User: What are the target and the starting design, and how do they sit together?

Reply: The target is NinB protein from an unclassified Caudoviricetes phage, possibly just one domain of it. The binder is a nanobody, numbered sequentially along its chain.

Target: MNDYKLNSETILGFMGLVNTLDLDQKSYRVKITEWRDKRSLSQNNLYWMWLNEISNQIEQRLKQCHDAETLHEYMKMQFCPQQEVAIGSNKASVKFRSTSKLQAGEMHHYLTKIEQWAIERGFKLTVPIDSQYAELAREQER

Starting design: DVQLQESGGGLVQAGGSLRLSCAASGSIFNFLESGWWRQAPGKEREFVARIILMDPTELADSVKGRFTISIDSAENTLALQMNRLKPEDTAVYYCFAFGARAYWGQGTQVTVSS

A model of the two together, with the target as the first chain:
Amino acid sequence: MNDYKLNSETILGFMGLVNTLDLDQKSYRVKITEWRDKRSLSQNNLYWMWLNEISNQIEQRLKQCHDAETLHEYMKMQFCPQQEVAIGSNKASVKFRSTSKLQAGEMHHYLTKIEQWAIERGFKLTVPIDSQYAELAREQER
Amino acid sequence: DVQLQESGGGLVQAGGSLRLSCAASGSIFNFLESGWWRQAPGKEREFVARIILMDPTELADSVKGRFTISIDSAENTLALQMNRLKPEDTAVYYCFAFGARAYWGQGTQVTVSS
Repeated sequence: MNDYKLNSETILGFMGLVNTLDLDQKSYRVKITEWRDKRSLSQNNLYWMWLNEISNQIEQRLKQCHDAETLHEYMKMQFCPQQEVAIGSNKASVKFRSTSKLQAGEMHHYLTKIEQWAIERGFKLTVPIDSQYAELAREQER
Repeated sequence: DVQLQESGGGLVQAGGSLRLSCAASGSIFNFLESGWWRQAPGKEREFVARIILMDPTELADSVKGRFTISIDSAENTLALQMNRLKPEDTAVYYCFAFGARAYWGQGTQVTVSS
């Protein structure tokens, strides 16, 4: 199954492809999702894999239970871009940007901060060689 | 729900020492982060010291060599030992913990006279 990048410049080509289908004899399932660069392991999938790896290692070394959702909230507080919207006696008024809205470059930077945090604390993180994270890291090294 | 209560604040002369304590209603060893922040009049709240996952302590540059943070397991308290205090250390000091969420104490006043 091939992908087709559909936008205002390619819509006529797409209609041409649809016209080649055998609609008289077959029915087709069409799935339309927002176009994103294809990755073997997405930044988001790697992120959650890392949070689970950290959670498991915390439980093994320290017998403490901090699940991936708790670590997600903690990592956002530490490294995700944020704005303070109120001045007061606590940080409860600080807004955190959702990680799902980060651009690929912003998400890469966020992941590099988390990796460094984990290394400093002796956690082992899996970095698949064909992941988007590994590709972007190699590109930055030239 | 976690309750944090600071104690040990007060008035001290420059060069003196104070020890702050923070009592927690839950086990302090179950927090991902425990620490101290401070807010001087007219300034934003700033980081002072923290412990993450019982790792080596982290201190703000302005207090390195003068302040020490520790956990007293017998008392279930987070302590901040403040030595060689300076007038610029004058602030309200807040206990902070991150467990299921962020928790803050009500604060304790530290005043360092010149």

All structures here are predicted, and the binding verdicts are computed from them, not measured.

The nanobody covers a mostly helical surface. In CDR1, the backbones of Phe29 and Asn30 hydrogen-bond to target loop residues Gln64 and His66. Binder Leu32 rests against target His66, Leu71 and Tyr74, and binder Glu33 hydrogen-bonds to that tyrosine.

In CDR2, Arg50 hydrogen-bonds to target Gln78, and Leu53 nestles among target Ile58, Leu62 and Phe123. Binder Ile52 leans on target Arg121, which forms a salt bridge with binder Glu58. In CDR3, Phe96 meets target Met77, while Phe98 spans target Glu73, Tyr74 and Met77.

This design is the first incumbent, the one each candidate builds on until another beats it.

User: Is a candidate with p.Glu33Tyr, p.Arg50Tyr and p.Phe98Lys a tighter or a looser binder?

Reply: Far looser, by prediction. No reliable pose emerges, so new contacts are unknown. The swaps replace the hydrogen-bond partners of target Tyr74 and Gln78 and put a charge where a ring covered target Met77. Any of these could matter.

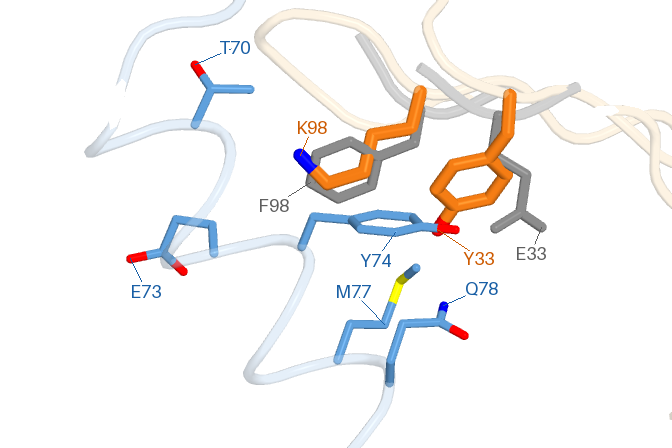
Binder p.Glu33Tyr and p.Phe98Lys on the incumbent's pose near target Tyr74 and Met77, with old side chains gray, new ones orange and target residues blue. Here and below, any dashes link polar atoms that lie close in one sampled model; only those that persist from model to model count as bonds in the text.

User: Would you expect p.Glu33Ile, p.Arg50Asn and p.Ile52Asp to help engagement?

Reply: No, they should hinder it severely, and the placement becomes uncertain. Isoleucine cannot hydrogen-bond to target Tyr74, and asparagine may fall short of target Gln78. Aspartate could attract target Arg121, but gives up the nonpolar surface that lay against it.

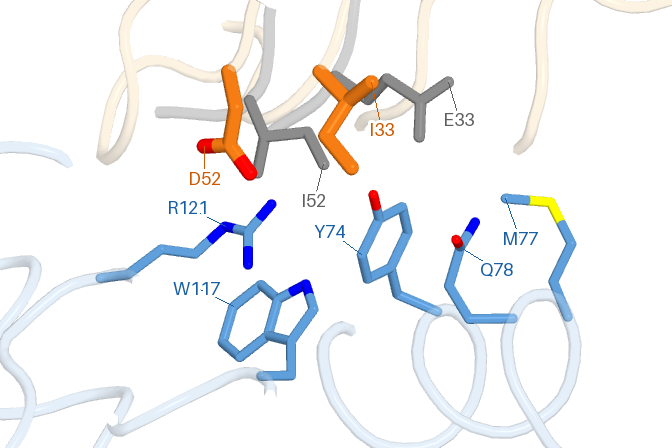
Binder p.Glu33Ile and p.Ile52Asp on the incumbent's pose, with target Tyr74 and Arg121.

User: Will p.Leu53Ile, p.Phe96Leu and p.Gly99Leu let the binder engage more strongly?

Reply: No, much less strongly in the prediction, with no dependable pose. Isoleucine branches nearer the backbone than leucine and may fit poorly among target Ile58, Leu62 and Phe123. But the ring against target Met77 also goes, and bulk replaces a glycine beside target Thr70.

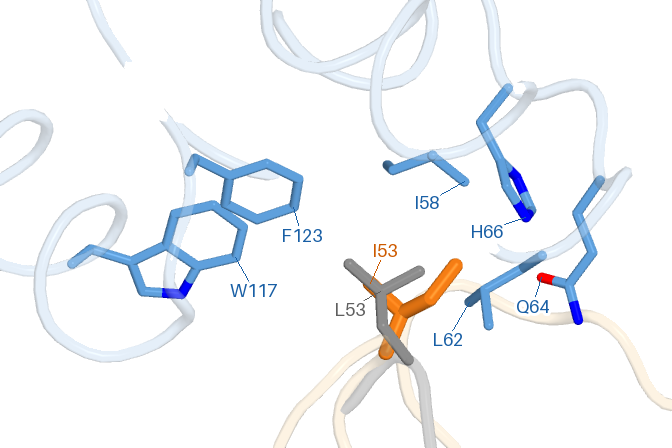
Binder p.Leu53Ile with target Ile58, Leu62 and Phe123.

User: Tighter or looser with p.Leu32Gln, p.Glu33Gly and p.Ile52Glu?

Reply: Predicted to be far looser, without a settled pose. Two nonpolar contacts turn polar, and glycine has no side chain to offer target Tyr74. Weakening both CDR1 contacts with that ring is a plausible cause.

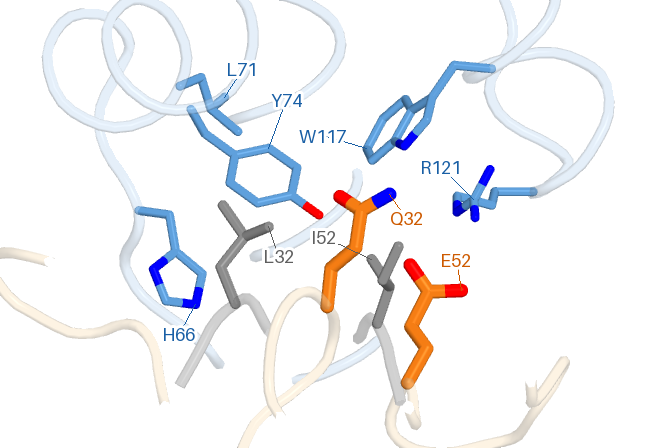
Binder p.Leu32Gln and p.Ile52Glu on the incumbent's pose, with target His66, Tyr74 and Arg121.

User: Should p.Asn30Ser, p.Phe31Leu and p.Pro56Ser help?

Reply: Yes, they should help, and this candidate becomes the incumbent. The new residues themselves only graze the target, and the backbone hydrogen bonds from binder positions 29 and 30 disappear. However, binder Leu53 gains a backbone hydrogen bond to target Gln64, and binder Asp55 forms a salt bridge with target Arg61 while touching Leu62. Removing proline may let CDR2 settle closer, though no swap is tested alone.

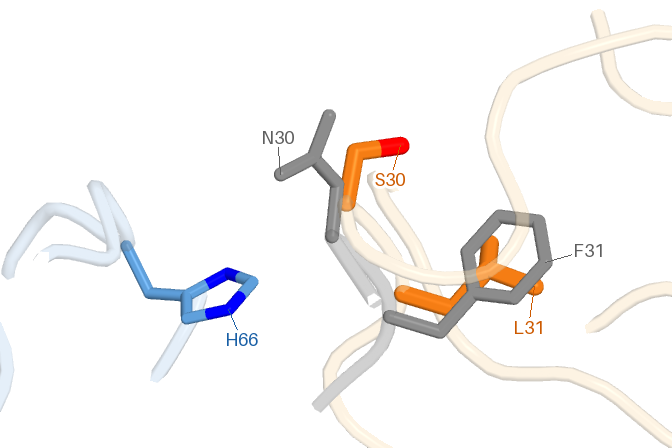
Binder p.Phe31Leu and p.Asn30Ser with target His66.

User: Will p.Phe29Tyr, p.Leu53Met and p.Asp55Asn strengthen engagement?

Reply: No, it is predicted to weaken. Binder Tyr29 stays peripheral. Met53 keeps leucine's contacts and adds target Trp117, and binder Leu32 picks up target Leu71. But neutral Asn55 loses the salt bridge to target Arg61, and binder Ile52 leaves target Arg121. Those losses may outweigh the added packing.

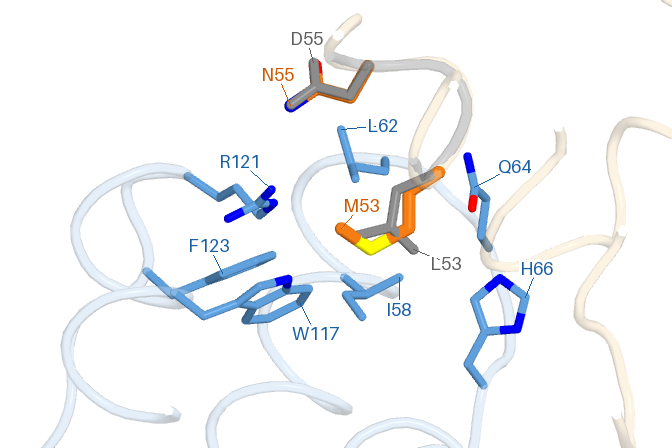
Binder p.Leu53Met and p.Asp55Asn with target Ile58, Leu62, Trp117 and Phe123.

User: Do p.Glu33Pro, p.Ile52Val and p.Leu53Ile make a tighter or a looser binder?

Reply: A much looser one, by prediction, that cannot be placed reliably. Proline removes the hydrogen bond to target Tyr74 and constrains CDR1, while the other swaps reshape the surface facing target Arg121 and Leu62.

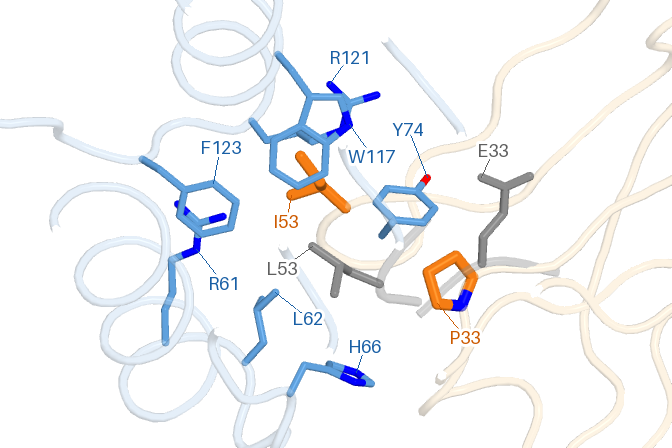
Binder p.Leu53Ile and p.Glu33Pro on the incumbent's pose, with target Leu62, Tyr74 and Phe123.

User: Would you expect p.Met54Ser, p.Gly99Lys and p.Ala100Lys to help?

Reply: Yes, they are expected to help, making this the new incumbent. The contacts explain little. Binder Ser54 skims target Gln64 as methionine did, both lysines brush target Thr70, and binder Asp55 now only grazes target Arg61 and Leu62. Lys100 also approaches target Glu73, so positive charge may suit this acidic edge, although no salt bridge appears.

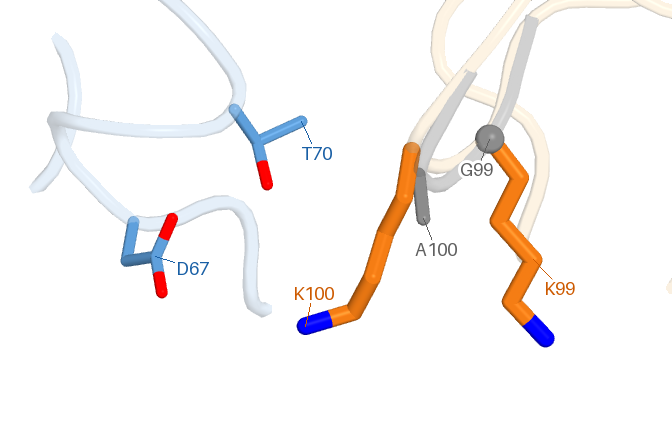
Binder p.Ala100Lys and p.Gly99Lys with target Asp67 and Thr70.

User: Will the binder engage more strongly with p.Phe29Leu, p.Ser34Ile and p.Asp55Glu?

Reply: No, about as strongly in the model, so the incumbent stays. The longer Glu55 restores the salt bridge to target Arg61 and the contact with Leu62, without a net gain. Binder Leu29 remains marginal, and Ile34 has no consistent target contact.

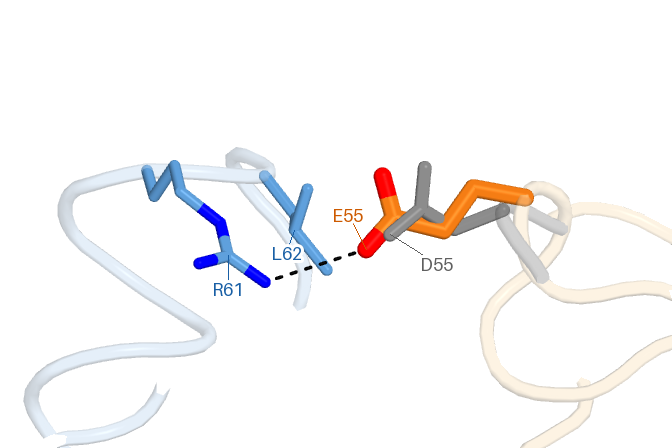
Binder p.Asp55Glu with target Arg61 and Leu62.

User: Is the candidate with p.Glu33Tyr, p.Ser54Phe and p.Asp55Asn tighter or looser?

Reply: Far looser in the prediction, with no trustworthy pose. Binder positions 54 and 55 hardly reach the target in the incumbent, so suspicion falls on losing Glu33's bond to target Tyr74. A bulky ring at 54 could also interfere.

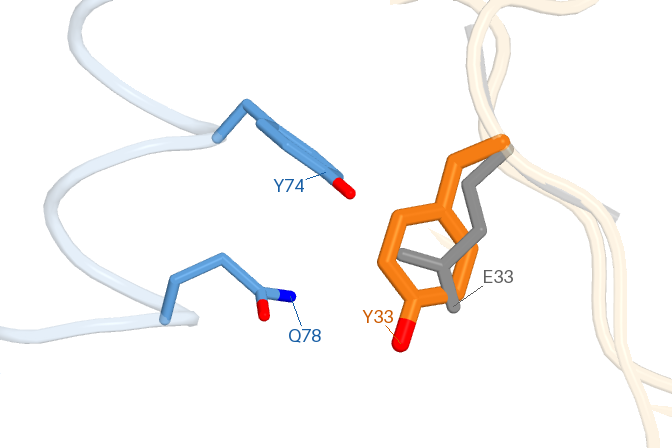
Binder p.Glu33Tyr on the incumbent's pose, with target Tyr74 and Gln78.

User: Should p.Ser30Ile, p.Phe98Tyr and p.Lys99Arg help engagement?

Reply: No, they should hinder it. Binder Tyr98 gains a hydrogen bond to target Tyr74's backbone but loses contact with Glu73, while Ile30 and Arg99 stay at the fringe. Binder Ser56 hydrogen-bonds to target Arg121, but binder Arg50 also moves near that arginine, and repulsion may offset the new bonds.

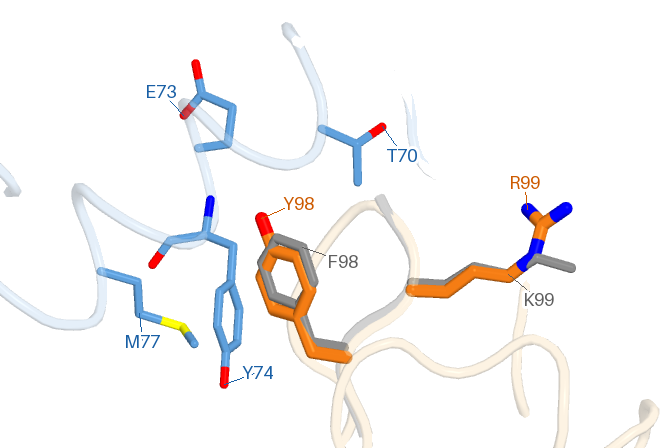
Binder p.Phe98Tyr and p.Lys99Arg with target Thr70, Glu73, Tyr74 and Met77.

User: Will p.Leu32Thr, p.Ser54Asn and p.Asp55Glu give stronger engagement?

Reply: No, weaker engagement is predicted. Binder Thr32 still touches target Tyr74 but trades packing against His66 for a hydrogen bond, and binder Leu53 now meets that histidine. Glu55 again pairs with target Arg61, and Asn54 stays marginal. Since Glu55 also appears in an evenly matched candidate, the smaller, more polar residue at 32 is the likelier cost.

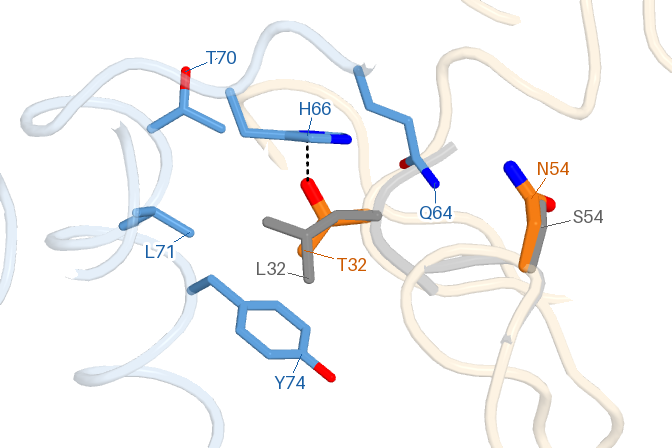
Binder p.Leu32Thr and p.Ser54Asn with target Gln64, His66 and Tyr74.

User: Tighter or looser with p.Leu32Ile, p.Leu53Met and p.Glu58Ser?

Reply: Looser, as modelled. Binder Ile32 adds target Thr70, Met53 exchanges target Phe123 for Trp117, and Asp55 regains target Leu62. Ser58 escapes the like charge of target Glu120 but gives up the salt bridge to Arg121, and binder Arg50 loses target Gln78. Those two polar losses may explain the decline.

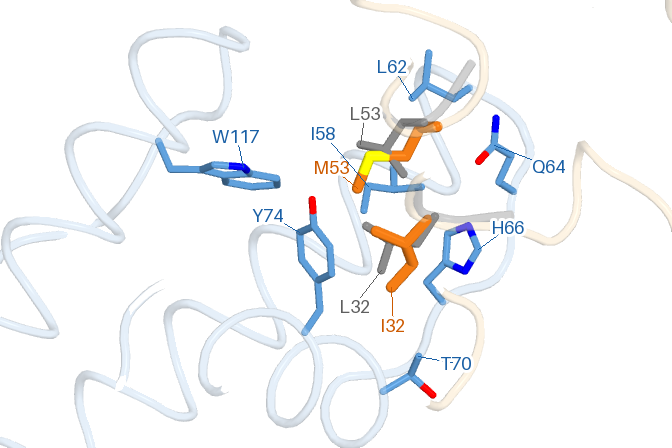
Binder p.Leu53Met and p.Leu32Ile with target Leu62, His66, Tyr74 and Trp117.

User: Would you expect p.Leu32Lys, p.Ser54Met and p.Phe98Val to help?

Reply: No, they should hinder it greatly, leaving the pose unresolved. Met54 is the starting residue and was compatible with docking. The likelier trouble is around target Tyr74, where one nonpolar neighbour becomes charged and the other shrinks.

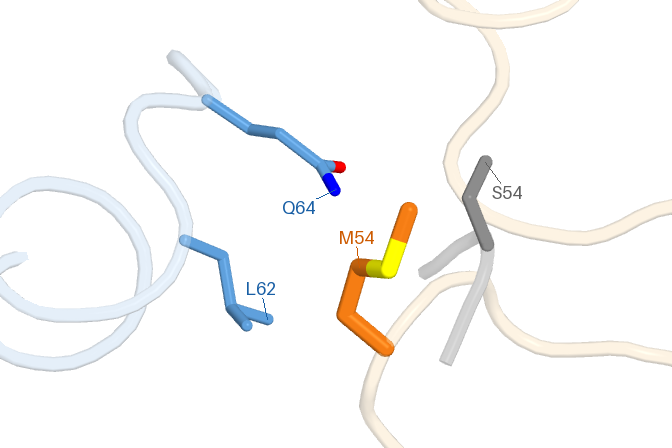
Binder p.Ser54Met on the incumbent's pose, with target Leu62 and Gln64.

User: Will p.Phe29Leu, p.Leu32Met and p.Phe98Leu let it engage more strongly?

Reply: No, less strongly by prediction. Binder Leu29 remains peripheral, Met32 adds target Leu71, and binder Leu53, Asp55 and Lys100 gain contacts. Yet Leu98 misses target Glu73, and binder Phe96 loses target Met77. Covering this helix with both rings may matter more than scattered gains.

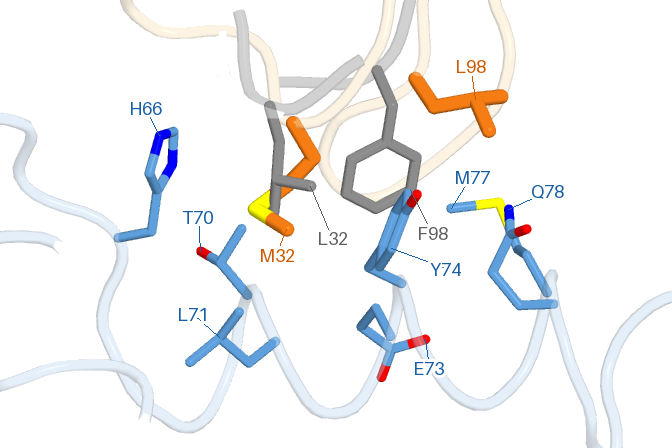
Binder p.Leu32Met and p.Phe98Leu with target Leu71, Glu73, Tyr74 and Met77.

User: Do p.Ser30Arg, p.Arg50Pro and p.Phe98Glu tighten or loosen binding?

Reply: They are predicted to loosen it sharply, and no convincing pose remains. Binder position 30 only skimmed target His66, but proline cannot replace Arg50's bond to target Gln78, and Glu98 would put an acid beside target Glu73.

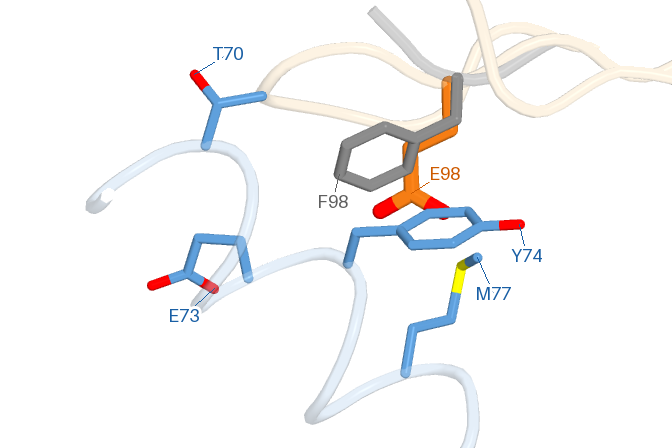
Binder p.Phe98Glu on the incumbent's pose, with target Glu73, Tyr74 and Met77.

User: Should p.Leu32Lys, p.Glu33Gly and p.Lys100Leu help?

Reply: No, they should hinder engagement badly, and the model cannot place the binder with confidence. Both CDR1 contacts with target Tyr74 are altered at once, which probably matters more than losing the lysine near target Glu73.

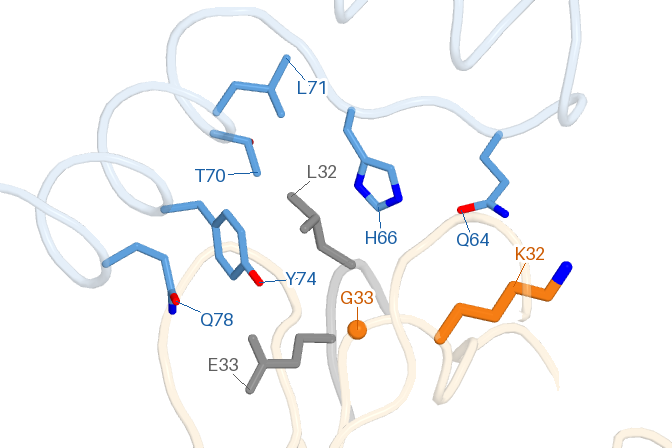
Binder p.Leu32Lys and p.Glu33Gly on the incumbent's pose, with target His66, Leu71 and Tyr74.

User: Which design comes out best?

Reply: The incumbent carrying p.Asn30Ser, p.Phe31Leu, p.Met54Ser, p.Pro56Ser, p.Gly99Lys and p.Ala100Lys. It is predicted to bind better than the start, with a confidently modelled interface.

Final design: DVQLQESGGGLVQAGGSLRLSCAASGSIFSLLESGWWRQAPGKEREFVARIILSDSTELADSVKGRFTISIDSAENTLALQMNRLKPEDTAVYYCFAFKKRAYWGQGTQVTVSS

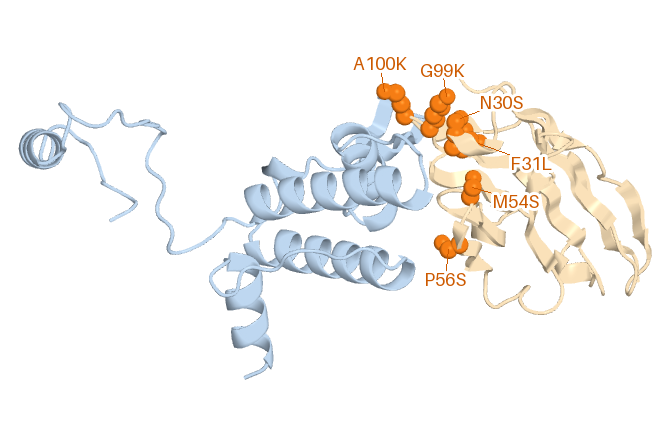
The final complex, with the target pale blue, the binder pale orange and side chains differing from the start as orange spheres.

User: What does this target want from a binder?

Reply: The predictions favor keeping the core and adjusting its rim, though swaps always come in groups, so individual roles are inferred.

Target Tyr74 and Met77 appear to want nonpolar cover from binder Leu32, Phe96 and Phe98, plus a hydrogen bond from Glu33 to the tyrosine. The patch of target Ile58, Leu62 and Phe123 suits binder Leu53. Target Arg121 takes a nonpolar neighbour, Ile52, and an acidic partner, Glu58, while target Gln78 takes a long hydrogen-bond donor, Arg50. Every candidate changing any of these eight binder positions is predicted to bind worse, even with similar side chains.

At the rim, the favored design has serines at 30, 54 and 56, leucine at 31, and lysines at 99 and 100 near the target's acidic edge. The predictions argue most against replacing Glu33 or Arg50, placing charge at 32, 52 or 98, using isoleucine at 53, and trading a core contact for extra peripheral ones.